User: The target is a Roadblock/LAMTOR2 domain-containing protein from Nitrosopumilaceae, possibly just one domain of it.

Target sequence: MIPNLEQSSIFYTFCNKMCSEQKIRFCGVINSMGRLIAGNFKDGIQPLDNDQQRQMLYMQSKLELSMKSDFNDNLGNVNYVLTYRDNVVIINIPLKNQPYHVLISAERITDVKKIVDDAMKLFDENSTILNKIRHQNTNTILES

Starting minibinder, 63 residues: MRRFEGLSRAFRIFLVWLRPQANKMYERLARQGFISEEEVERAAREFVDRFEELYIEQEEERE

Predicted structure:
Amino acid sequence: MIPNLEQSSIFYTFCNKMCSEQKIRFCGVINSMGRLIAGNFKDGIQPLDNDQQRQMLYMQSKLELSMKSDFNDNLGNVNYVLTYRDNVVIINIPLKNQPYHVLISAERITDVKKIVDDAMKLFDENSTILNKIRHQNTNTILES
Amino acid sequence: MRRFEGLSRAFRIFLVWLRPQANKMYERLARQGFISEEEVERAAREFVDRFEELYIEQEEERE
């Protein structure tokens, strides 16, 4: 349930990279209990909401993704959920092979398709890297 | 008297509906191997309790 130090550090690195390369206001990773476990606002961004409102938003996003998963057998997996607001764009992306999801907020005028593509690629690489590391460690142990 | 006695009927109905949704959420995680079956009911209860706590705190700030 709780990510190890290496996994948490990787998530922070990915969130920082998203914030530095895009018109992104916030990038974070939300765990299975709706808590932020990595990420923060981009430097210099004034949050539009307060801490309590953000915690409720995290809880609501977890519930929403779970409810949408009720229809996976017929419709396939949810790739992302996009919410267009007057002042901000919110994107929630479930992670593969982890019980977490990524929450991104971006400026209202932005290239949403590019943000989603970059985030999915970046976080899929983390899943691939973790699987490779586990495979390599297992093979090394058996050959030693 | 507890402030929770003033919760709207709509929110109380939502909480009753929320509990089975939370159970399904953590049952799915258990089937995927992320938590044990024994943890499902506790995790679901904790999710609902936290949701209620955050909602009550938000309503108190409006007053």

How does the binder sit?

Advisor: It lays two helices and their connecting loop against the target. The first helix covers target Lys62 to Asp70 and reaches Ser32 and Met33, while the loop rests on target Asn97 to Pro99. The second helix runs along target Gln52 to Met59, with binder Arg50 reaching the backbone around target Met33. All structures and binding changes here come from a computer model's assessment of predicted interfaces, not from measurement.

User: What happens with Leu18 to Ile, Gln21 to Tyr and Glu61 to His? Leu18 rests on target Leu63, and the other two only graze the target.

Advisor: The predicted effect is negative, so the start remains the working design. Ile18 keeps Leu63, and Tyr21 reaches target Ser66 and Met67. However, binder Trp17 loses Met67 and Arg28 loses its hydrogen bonds to Ser66, so the new ring may be displacing useful neighbors.

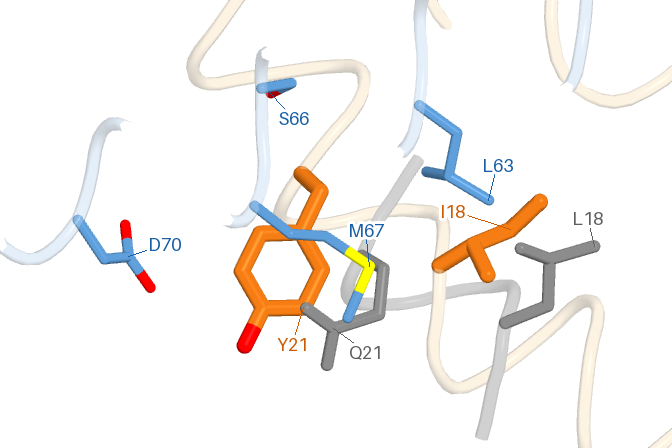
Gln21 to Tyr and Leu18 to Ile near target Leu63, Ser66 and Met67, with old side chains gray, new ones orange and target residues blue. Only one of the repeated predictions is pictured each time, with dashes for its possible hydrogen bonds; the description keeps to bonds found in a majority of the models.

User: Take Tyr26 to Phe, Arg28 to Lys, Phe34 to Tyr and Gln58 to Val. Tyr26 touches target Ser32 and Met33, Arg28 holds Ser66, Ser69 and Asp70, Phe34 covers Asn97 to Pro99, and Gln58 makes little contact.

Advisor: This scores about level with the working design and is not kept. Tyr34 adds hydrogen bonds to the target's Asn97 and Gln98 backbone, and Lys28 preserves the Asp70 salt bridge. Phe26 gives up the bond to target Ser32, so gains and losses may cancel.

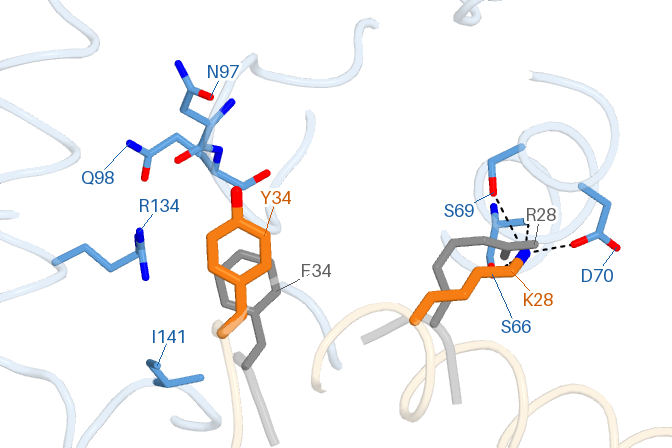
Phe34 to Tyr and Arg28 to Lys, with target Asn97, Gln98, Ser66 and Asp70.

User: And Gln32 to Lys, Phe34 to Tyr and Glu61 to Arg? Phe34 lies on the target's Pro99 loop, Gln32 has no steady partner, and Glu61 brushes target Asn50 and Gln52.

Advisor: The combination is computed to be strongly unfavorable and is dropped. No reliable binding arrangement emerges, leaving no contacts to explain why. Tyr34 was accommodated in the previous design, so suspicion leans toward the added positive charges.

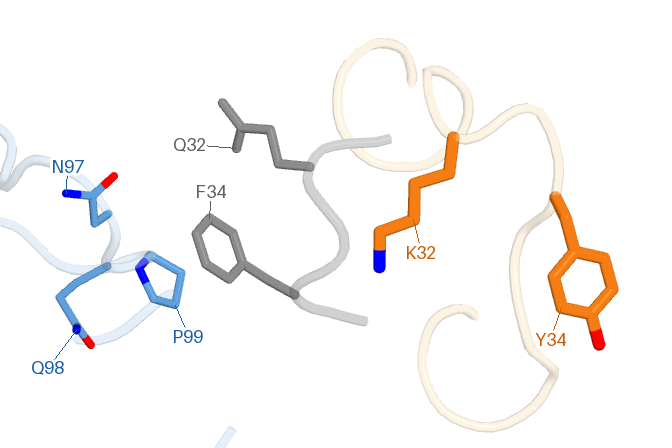
Phe34 to Tyr and Gln32 to Lys, overlaid on the earlier design's pose beside target Asn97, Gln98 and Pro99.

User: How about Phe34 to Trp, Phe51 to Tyr and Glu57 to Gln? Besides Phe34's loop contacts, Phe51 sits on target Met56 and Met59, and Glu57 makes a backbone hydrogen bond with target Gln52.

Advisor: These edits are predicted to boost binding, and all enter the working design. Tyr51 keeps both methionines and hydrogen-bonds to target Gln60, while Trp34 extends to target Arg134. Gln57 loses its bond. Tyrosine plausibly suits a greasy patch with a polar rim, though the credit is shared.

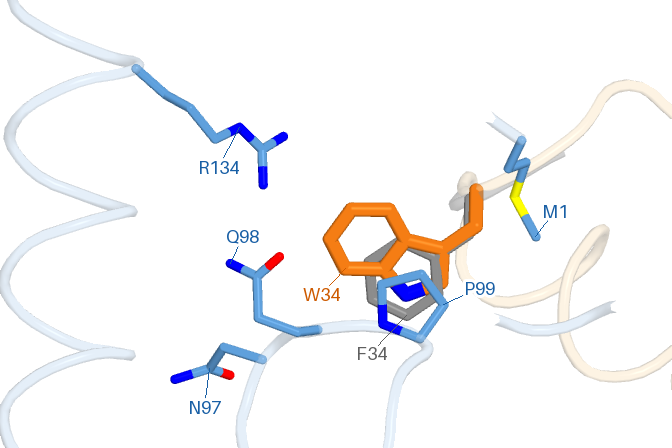
Phe34 to Trp beside target Asn97, Gln98, Pro99 and Arg134.

User: Next come Arg28 to Lys, Trp34 to Tyr, Ser36 to Lys and Gln58 to Ala. Arg28 bonds to target Ser66 and Asp70, Trp34 covers the Pro99 loop and Arg134, Ser36 is free, and Gln58 touches Met56.

Advisor: The predicted effect is positive, and this becomes the working design. Lys28 links target Ser66, Ser69 and Asp70, and Tyr34 bonds to the Asn97 and Gln98 backbone. Lys36 and Ala58 make little or no contact. Lys28 and Tyr34 gave no net gain together earlier, so the accompanying residues seem to matter.

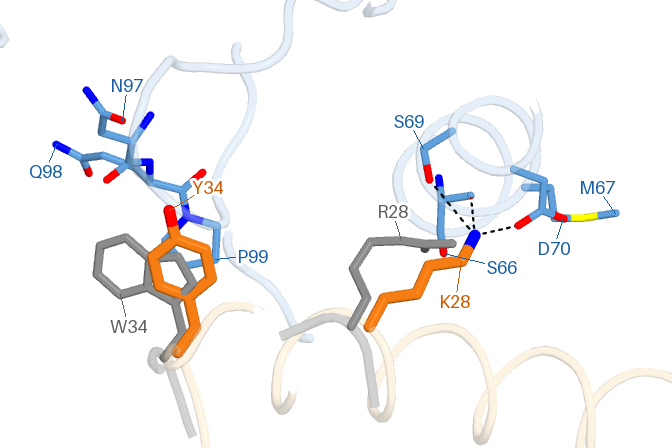
Trp34 to Tyr and Arg28 to Lys, with target Asn97, Gln98, Ser66, Ser69 and Asp70.

User: What of Glu46 to Ala, Leu54 to Arg and Ala58 to Ile? Leu54 nestles against target Gln52, Gln55 and Met56, while the others hardly reach the target.

Advisor: This scores far below the working design. Arg54 bonds to target Gln55 but leaves Gln52 and Met56, and binder Arg50 loses its own Gln55 bond. Ile58 picks up the vacated residues, yet putting a charge in a nonpolar seat probably costs more.

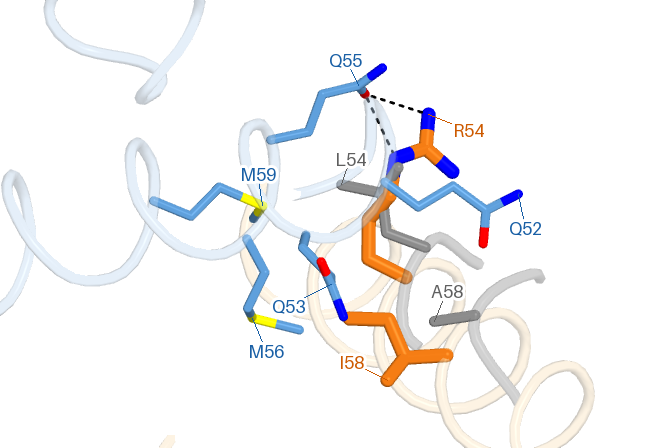
Leu54 to Arg and Ala58 to Ile near target Gln52, Gln55 and Met56.

User: Consider Lys24 to Arg, Met25 to Asp and Tyr34 to Asn. Lys24 now has no steady partner, Met25 lies over target Lys62, Leu63 and Ser66, and Tyr34 grips the Pro99 loop.

Advisor: They are predicted to diminish binding sharply and are discarded. The model finds no dependable placement. Losing both a nonpolar side chain and an aromatic ring from the interface is a plausible cause, but no contacts can confirm it.

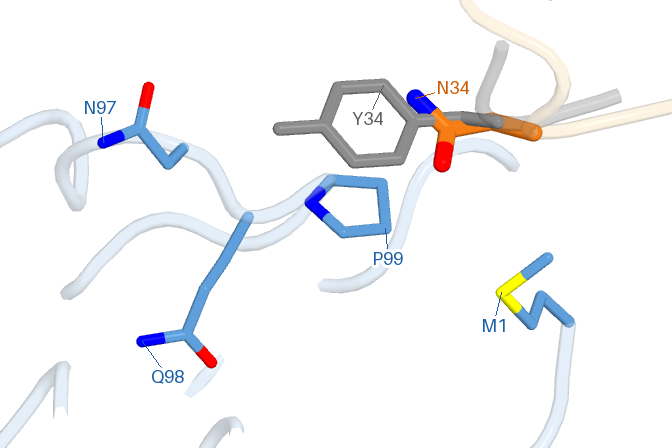
Tyr34 to Asn beside target Asn97, Gln98 and Pro99.

User: What about Gln21 to Gly, Ala43 to Lys, Tyr55 to Ala and Glu61 to Asp? Gln21 skims target Leu63 and Met67, Ala43 skims Met33, Tyr55 leans on Met56, and Glu61 bonds to Gln52.

Advisor: The predicted effect is strongly negative, so nothing carries forward. Lys43 reaches target Met33, but the shorter Ala55 and Asp61 fall away from their partners, and binder Trp17 loses target Leu63 and Met67. Glycine may also loosen the first helix.

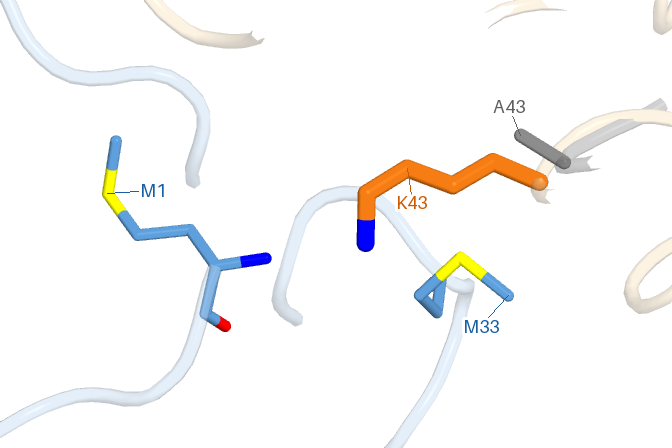
Ala43 to Lys near target Met1 and Met33.

User: Suppose Lys24 to Arg, Phe47 to Trp and Tyr51 to Ile. Phe47 contacts target Met33 and Met59, Tyr51 contacts Met56, Met59 and Gln60, and Lys24 is unpaired.

Advisor: That is computed to be very unfavorable, and the working design stands. Arg24 gains a salt bridge to target Asp70 and Trp47 reaches Leu63, but Ile51 loses Gln60 and binder Arg50 loses its bond to the Met33 backbone. Reshaping these central side chains may unseat the second helix.

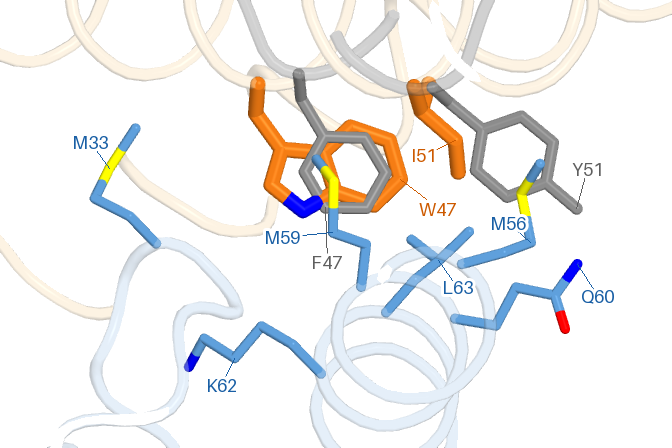
Phe47 to Trp and Tyr51 to Ile among target Met33, Met56, Met59, Gln60 and Leu63.

User: How do Lys28 to Arg, Tyr34 to Ser, Ala43 to Asp and Arg50 to Lys fare? Lys28 holds the target's Asp70 site, Tyr34 its Pro99 loop, and Ala43 grazes Met33. Arg50 bonds to target Met33 and Gln55, close to the like-charged Arg35.

Advisor: The design scores well below the working one and is set aside. Arg28 keeps Asp70 and Asp43 meets Met33, but Ser34 retains only Pro99 and Lys50 only target Met59. The lost hydrogen bonds probably outweigh a new salt bridge between binder Glu46 and target Arg35.

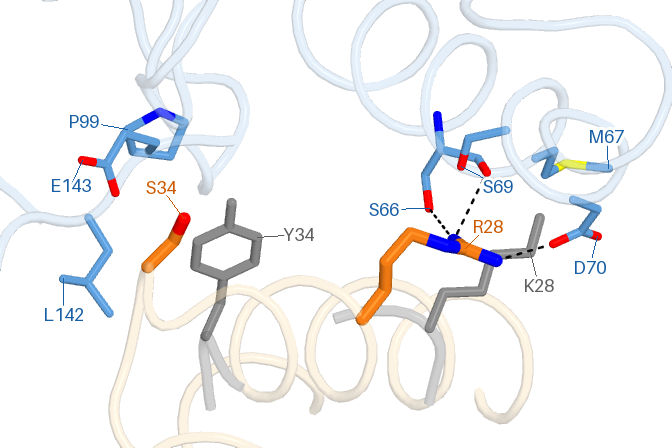
Tyr34 to Ser and Lys28 to Arg, with target Pro99, Ser66 and Asp70.

User: Now Lys24 to Pro, Phe47 to Leu, Leu54 to Ile and Glu61 to Lys. Lys24 is free, Phe47 touches target Met33 and Met59, Leu54 touches Gln52, Gln55 and Met56, and Glu61 bonds to Gln52.

Advisor: These are predicted to diminish binding greatly and are not adopted. No trustworthy complex results. Proline within a helix is a natural suspect because it breaks backbone hydrogen bonding, though the edits cannot be separated.

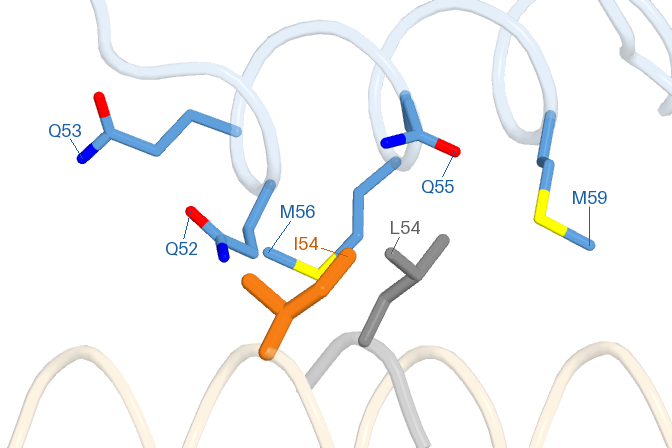
Leu54 to Ile, overlaid on the earlier design's pose near target Gln52, Gln55 and Met56.

User: What follows from Tyr26 to Phe, Leu29 to Glu and Glu61 to Lys? Tyr26 touches target Ser32 and Met33, Leu29 only skirts Ser32, Lys62 and Pro99, and Glu61 bonds to Gln52.

Advisor: The set is computed to be favorable and forms the new working design. Glu29 bonds to target Ser32 and makes a salt bridge with Lys62, plausibly suiting that polar spot better than leucine. Phe26 rests on target Met1, Ser32 and Met33, and Lys61 both bonds to and lies against Gln52. No single edit can claim the gain.

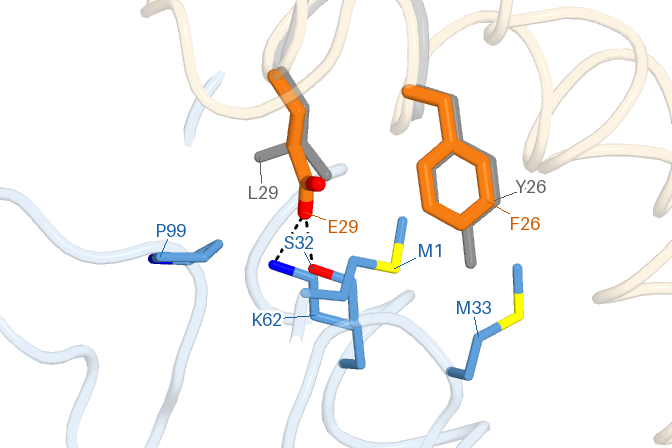
Tyr26 to Phe and Leu29 to Glu beside target Met1, Ser32, Met33 and Lys62.

User: And Lys28 to Gly, Glu29 to Gln, Tyr55 to Trp and Lys61 to Leu? The old residues engage the target's Asp70 site, Ser32 and Lys62, Met56, and Gln52, respectively.

Advisor: The predicted effect is heavily negative, leaving the working design unchanged. Gly28 loses steady contact, Gln29 keeps Ser32 without the Lys62 salt bridge, and Leu61 cannot bond to Gln52. Trp55 merely keeps Met56. Removing the charge pairs is the likely cost.

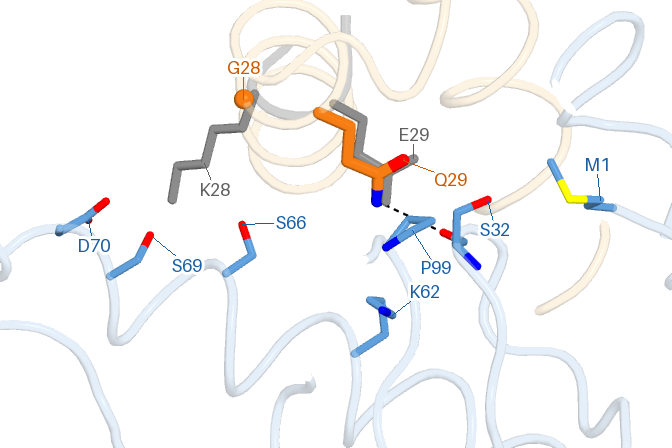
Glu29 to Gln and Lys28 to Gly near target Ser32, Lys62 and Asp70.

User: Take Pro20 to Val, Lys28 to Arg, Tyr34 to Phe and Ala43 to Leu. Pro20 has no steady contact and Ala43 grazes target Met33. Lys28 bonds to target Ser66, Ser69 and Asp70, and Tyr34 to the Asn97 and Gln98 backbone.

Advisor: This scores far below the working design. Arg28 keeps only the salt bridge, and Phe34 covers the loop without bonding to it. Val20 and Leu43 gain nothing. The missing hydrogen bonds may matter, as may a shift that takes binder Trp17 and Met25 off target Leu63.

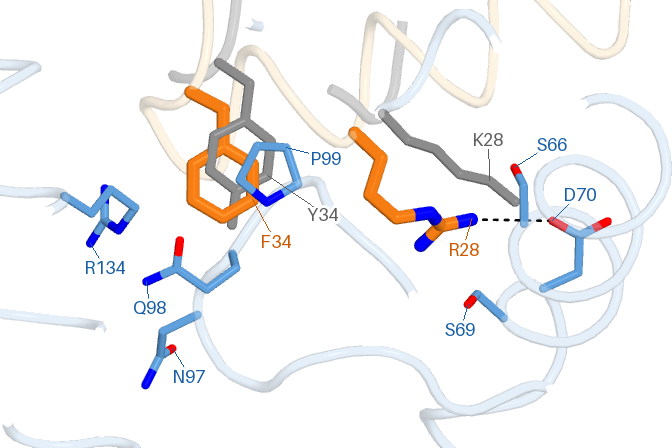
Tyr34 to Phe and Lys28 to Arg, with target Asn97, Gln98, Pro99 and Asp70.

User: What about Glu37 to Pro, Arg42 to Ala and Glu52 to Lys, all in the second helix and without steady target contacts?

Advisor: The predicted effect is roughly neutral, and the edits are not retained. The replacements also stay clear of the target. Pro37 lies at the start of the helix, where proline is usually tolerated.

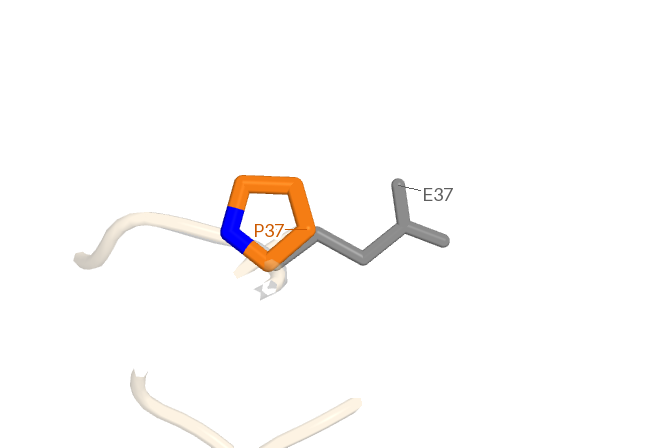
Glu37 to Pro, with no target residue close enough to draw.

User: Next are Lys28 to Leu, Glu29 to Asp, Phe47 to Ile and Gln57 to Asp. Lys28 and Glu29 pair with target Asp70 and Lys62, Phe47 touches Met33 and Met59, and Gln57 touches Gln52.

Advisor: Together they are computed to be highly unfavorable and are dropped. The binder has no convincing placement, so the cause is uncertain. Leucine cannot pair with target Asp70, and the shorter Asp29 may not reach Lys62.

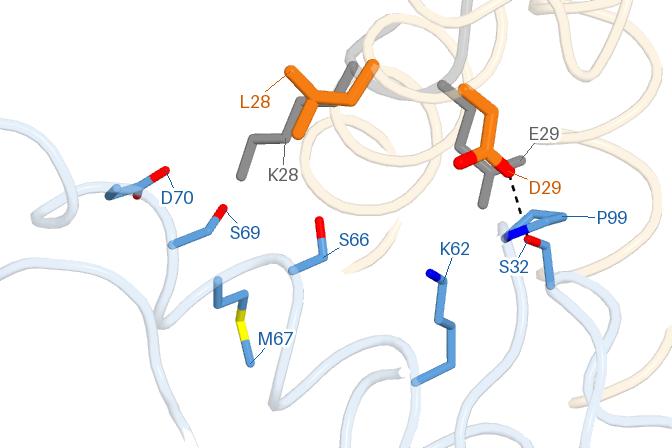
Glu29 to Asp and Lys28 to Leu near target Ser32, Lys62 and Asp70.

User: How about Lys28 to Leu with Glu29 to His and Phe47 to Tyr? These alter the same partners of target Asp70, Lys62, Met33 and Met59.

Advisor: They are predicted to diminish binding severely, so the working design stays. Tyr47 keeps both methionines and bonds to the Met59 backbone, but Leu28 and His29 scarcely meet the target. That bond apparently cannot replace the lost salt bridges.

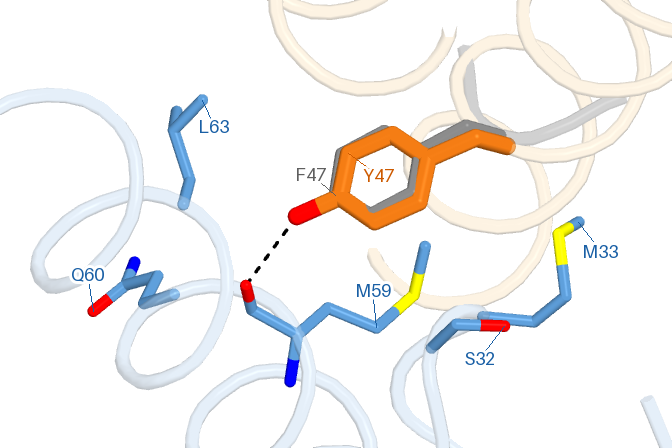
Phe47 to Tyr beside target Met33, Met59 and Leu63.

User: Consider Trp17 to Ile, Met25 to Asp, Leu54 to Phe and Tyr55 to Val. Trp17 covers target Leu63 and Met67, and Met25 covers Lys62, Leu63 and Ser66. Leu54 and Tyr55 share target Met56.

Advisor: The result scores far below the working design. Asp25 pairs with Lys62 and bonds to Ser66, and Phe54 adds target Met59. However, Ile17 loses contact, Asp25 leaves Leu63, and Val55 hardly reaches Met56. Uncovering these nonpolar surfaces probably outweighs the gains.

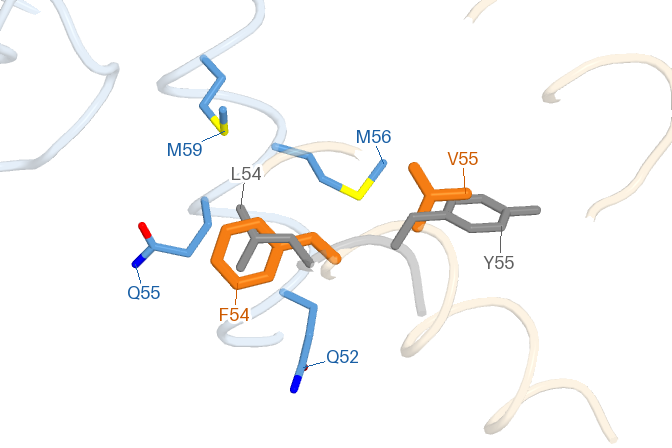
Leu54 to Phe and Tyr55 to Val near target Gln52, Gln55, Met56 and Met59.

User: What happens with Glu29 to Lys, Tyr34 to Glu, Phe47 to Tyr and Gln57 to Lys? The old residues meet target Ser32 and Lys62, the Pro99 loop, Met33 and Met59, and Gln52, respectively.

Advisor: The predicted effect is strongly negative, and none is kept. Lys29 puts a positive charge beside target Lys62, probably turning attraction into repulsion. Glu34 bonds to target Ser32 but abandons Asn97 and Gln98. Tyr47 again bonds to Met59, and Lys57 keeps Gln52.

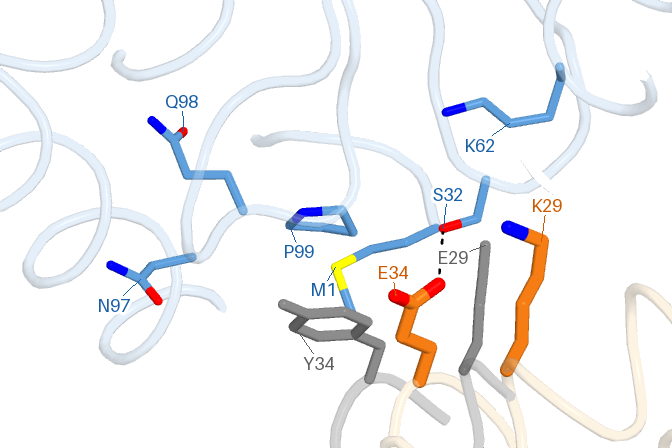
Tyr34 to Glu and Glu29 to Lys near target Ser32, Lys62, Asn97, Gln98 and Pro99.

User: Which design comes out best overall?

Advisor: The working design that last gained Phe26, Glu29 and Lys61. It also carries Lys28, Tyr34, Lys36, Tyr51, Gln57 and Ala58. It scores far above the start, with a confidently predicted interface.

Final sequence: MRRFEGLSRAFRIFLVWLRPQANKMFEKEARQGYIKEEEVERAAREFVDRYEELYIQAEEKRE

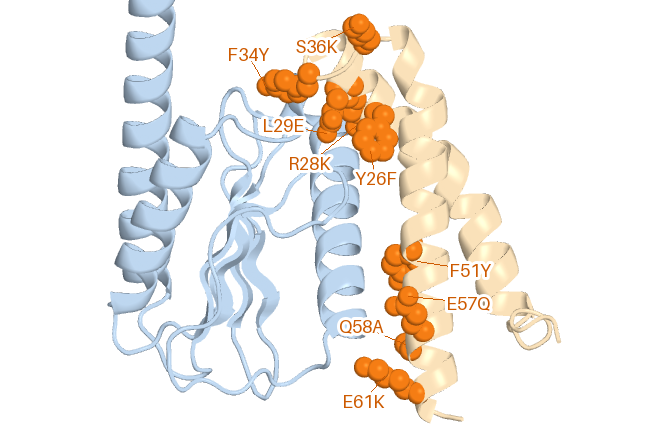
The whole final complex, with the target pale blue, the binder pale orange and side chains that differ from the start as orange spheres.

User: What does this target want from a binder?

Advisor: The predictions favor nonpolar coverage bordered by matched polar groups, though the grouped edits make each position's role an inference. Binder Trp17 and Met25 cover the target's Leu63 region. Phe26, Phe47, Tyr51, Leu54 and Tyr55 cover its methionines, with Tyr51 also bonding to target Gln60.

Around these, the predictions favor binder Lys28 facing target Asp70, Glu29 facing Lys62 and Ser32, and Tyr34 against the Asn97 to Pro99 loop. Binder Arg50 bridges target Met33 and Gln55, and Lys61 reaches Gln52.

They disfavor designs that shrink the aromatic contacts, put charges at binder positions 25 or 54, remove or reverse the charges at 28 and 29, or introduce glycine or proline mid-helix. Binder positions 37, 42 and 52 appear more tolerant.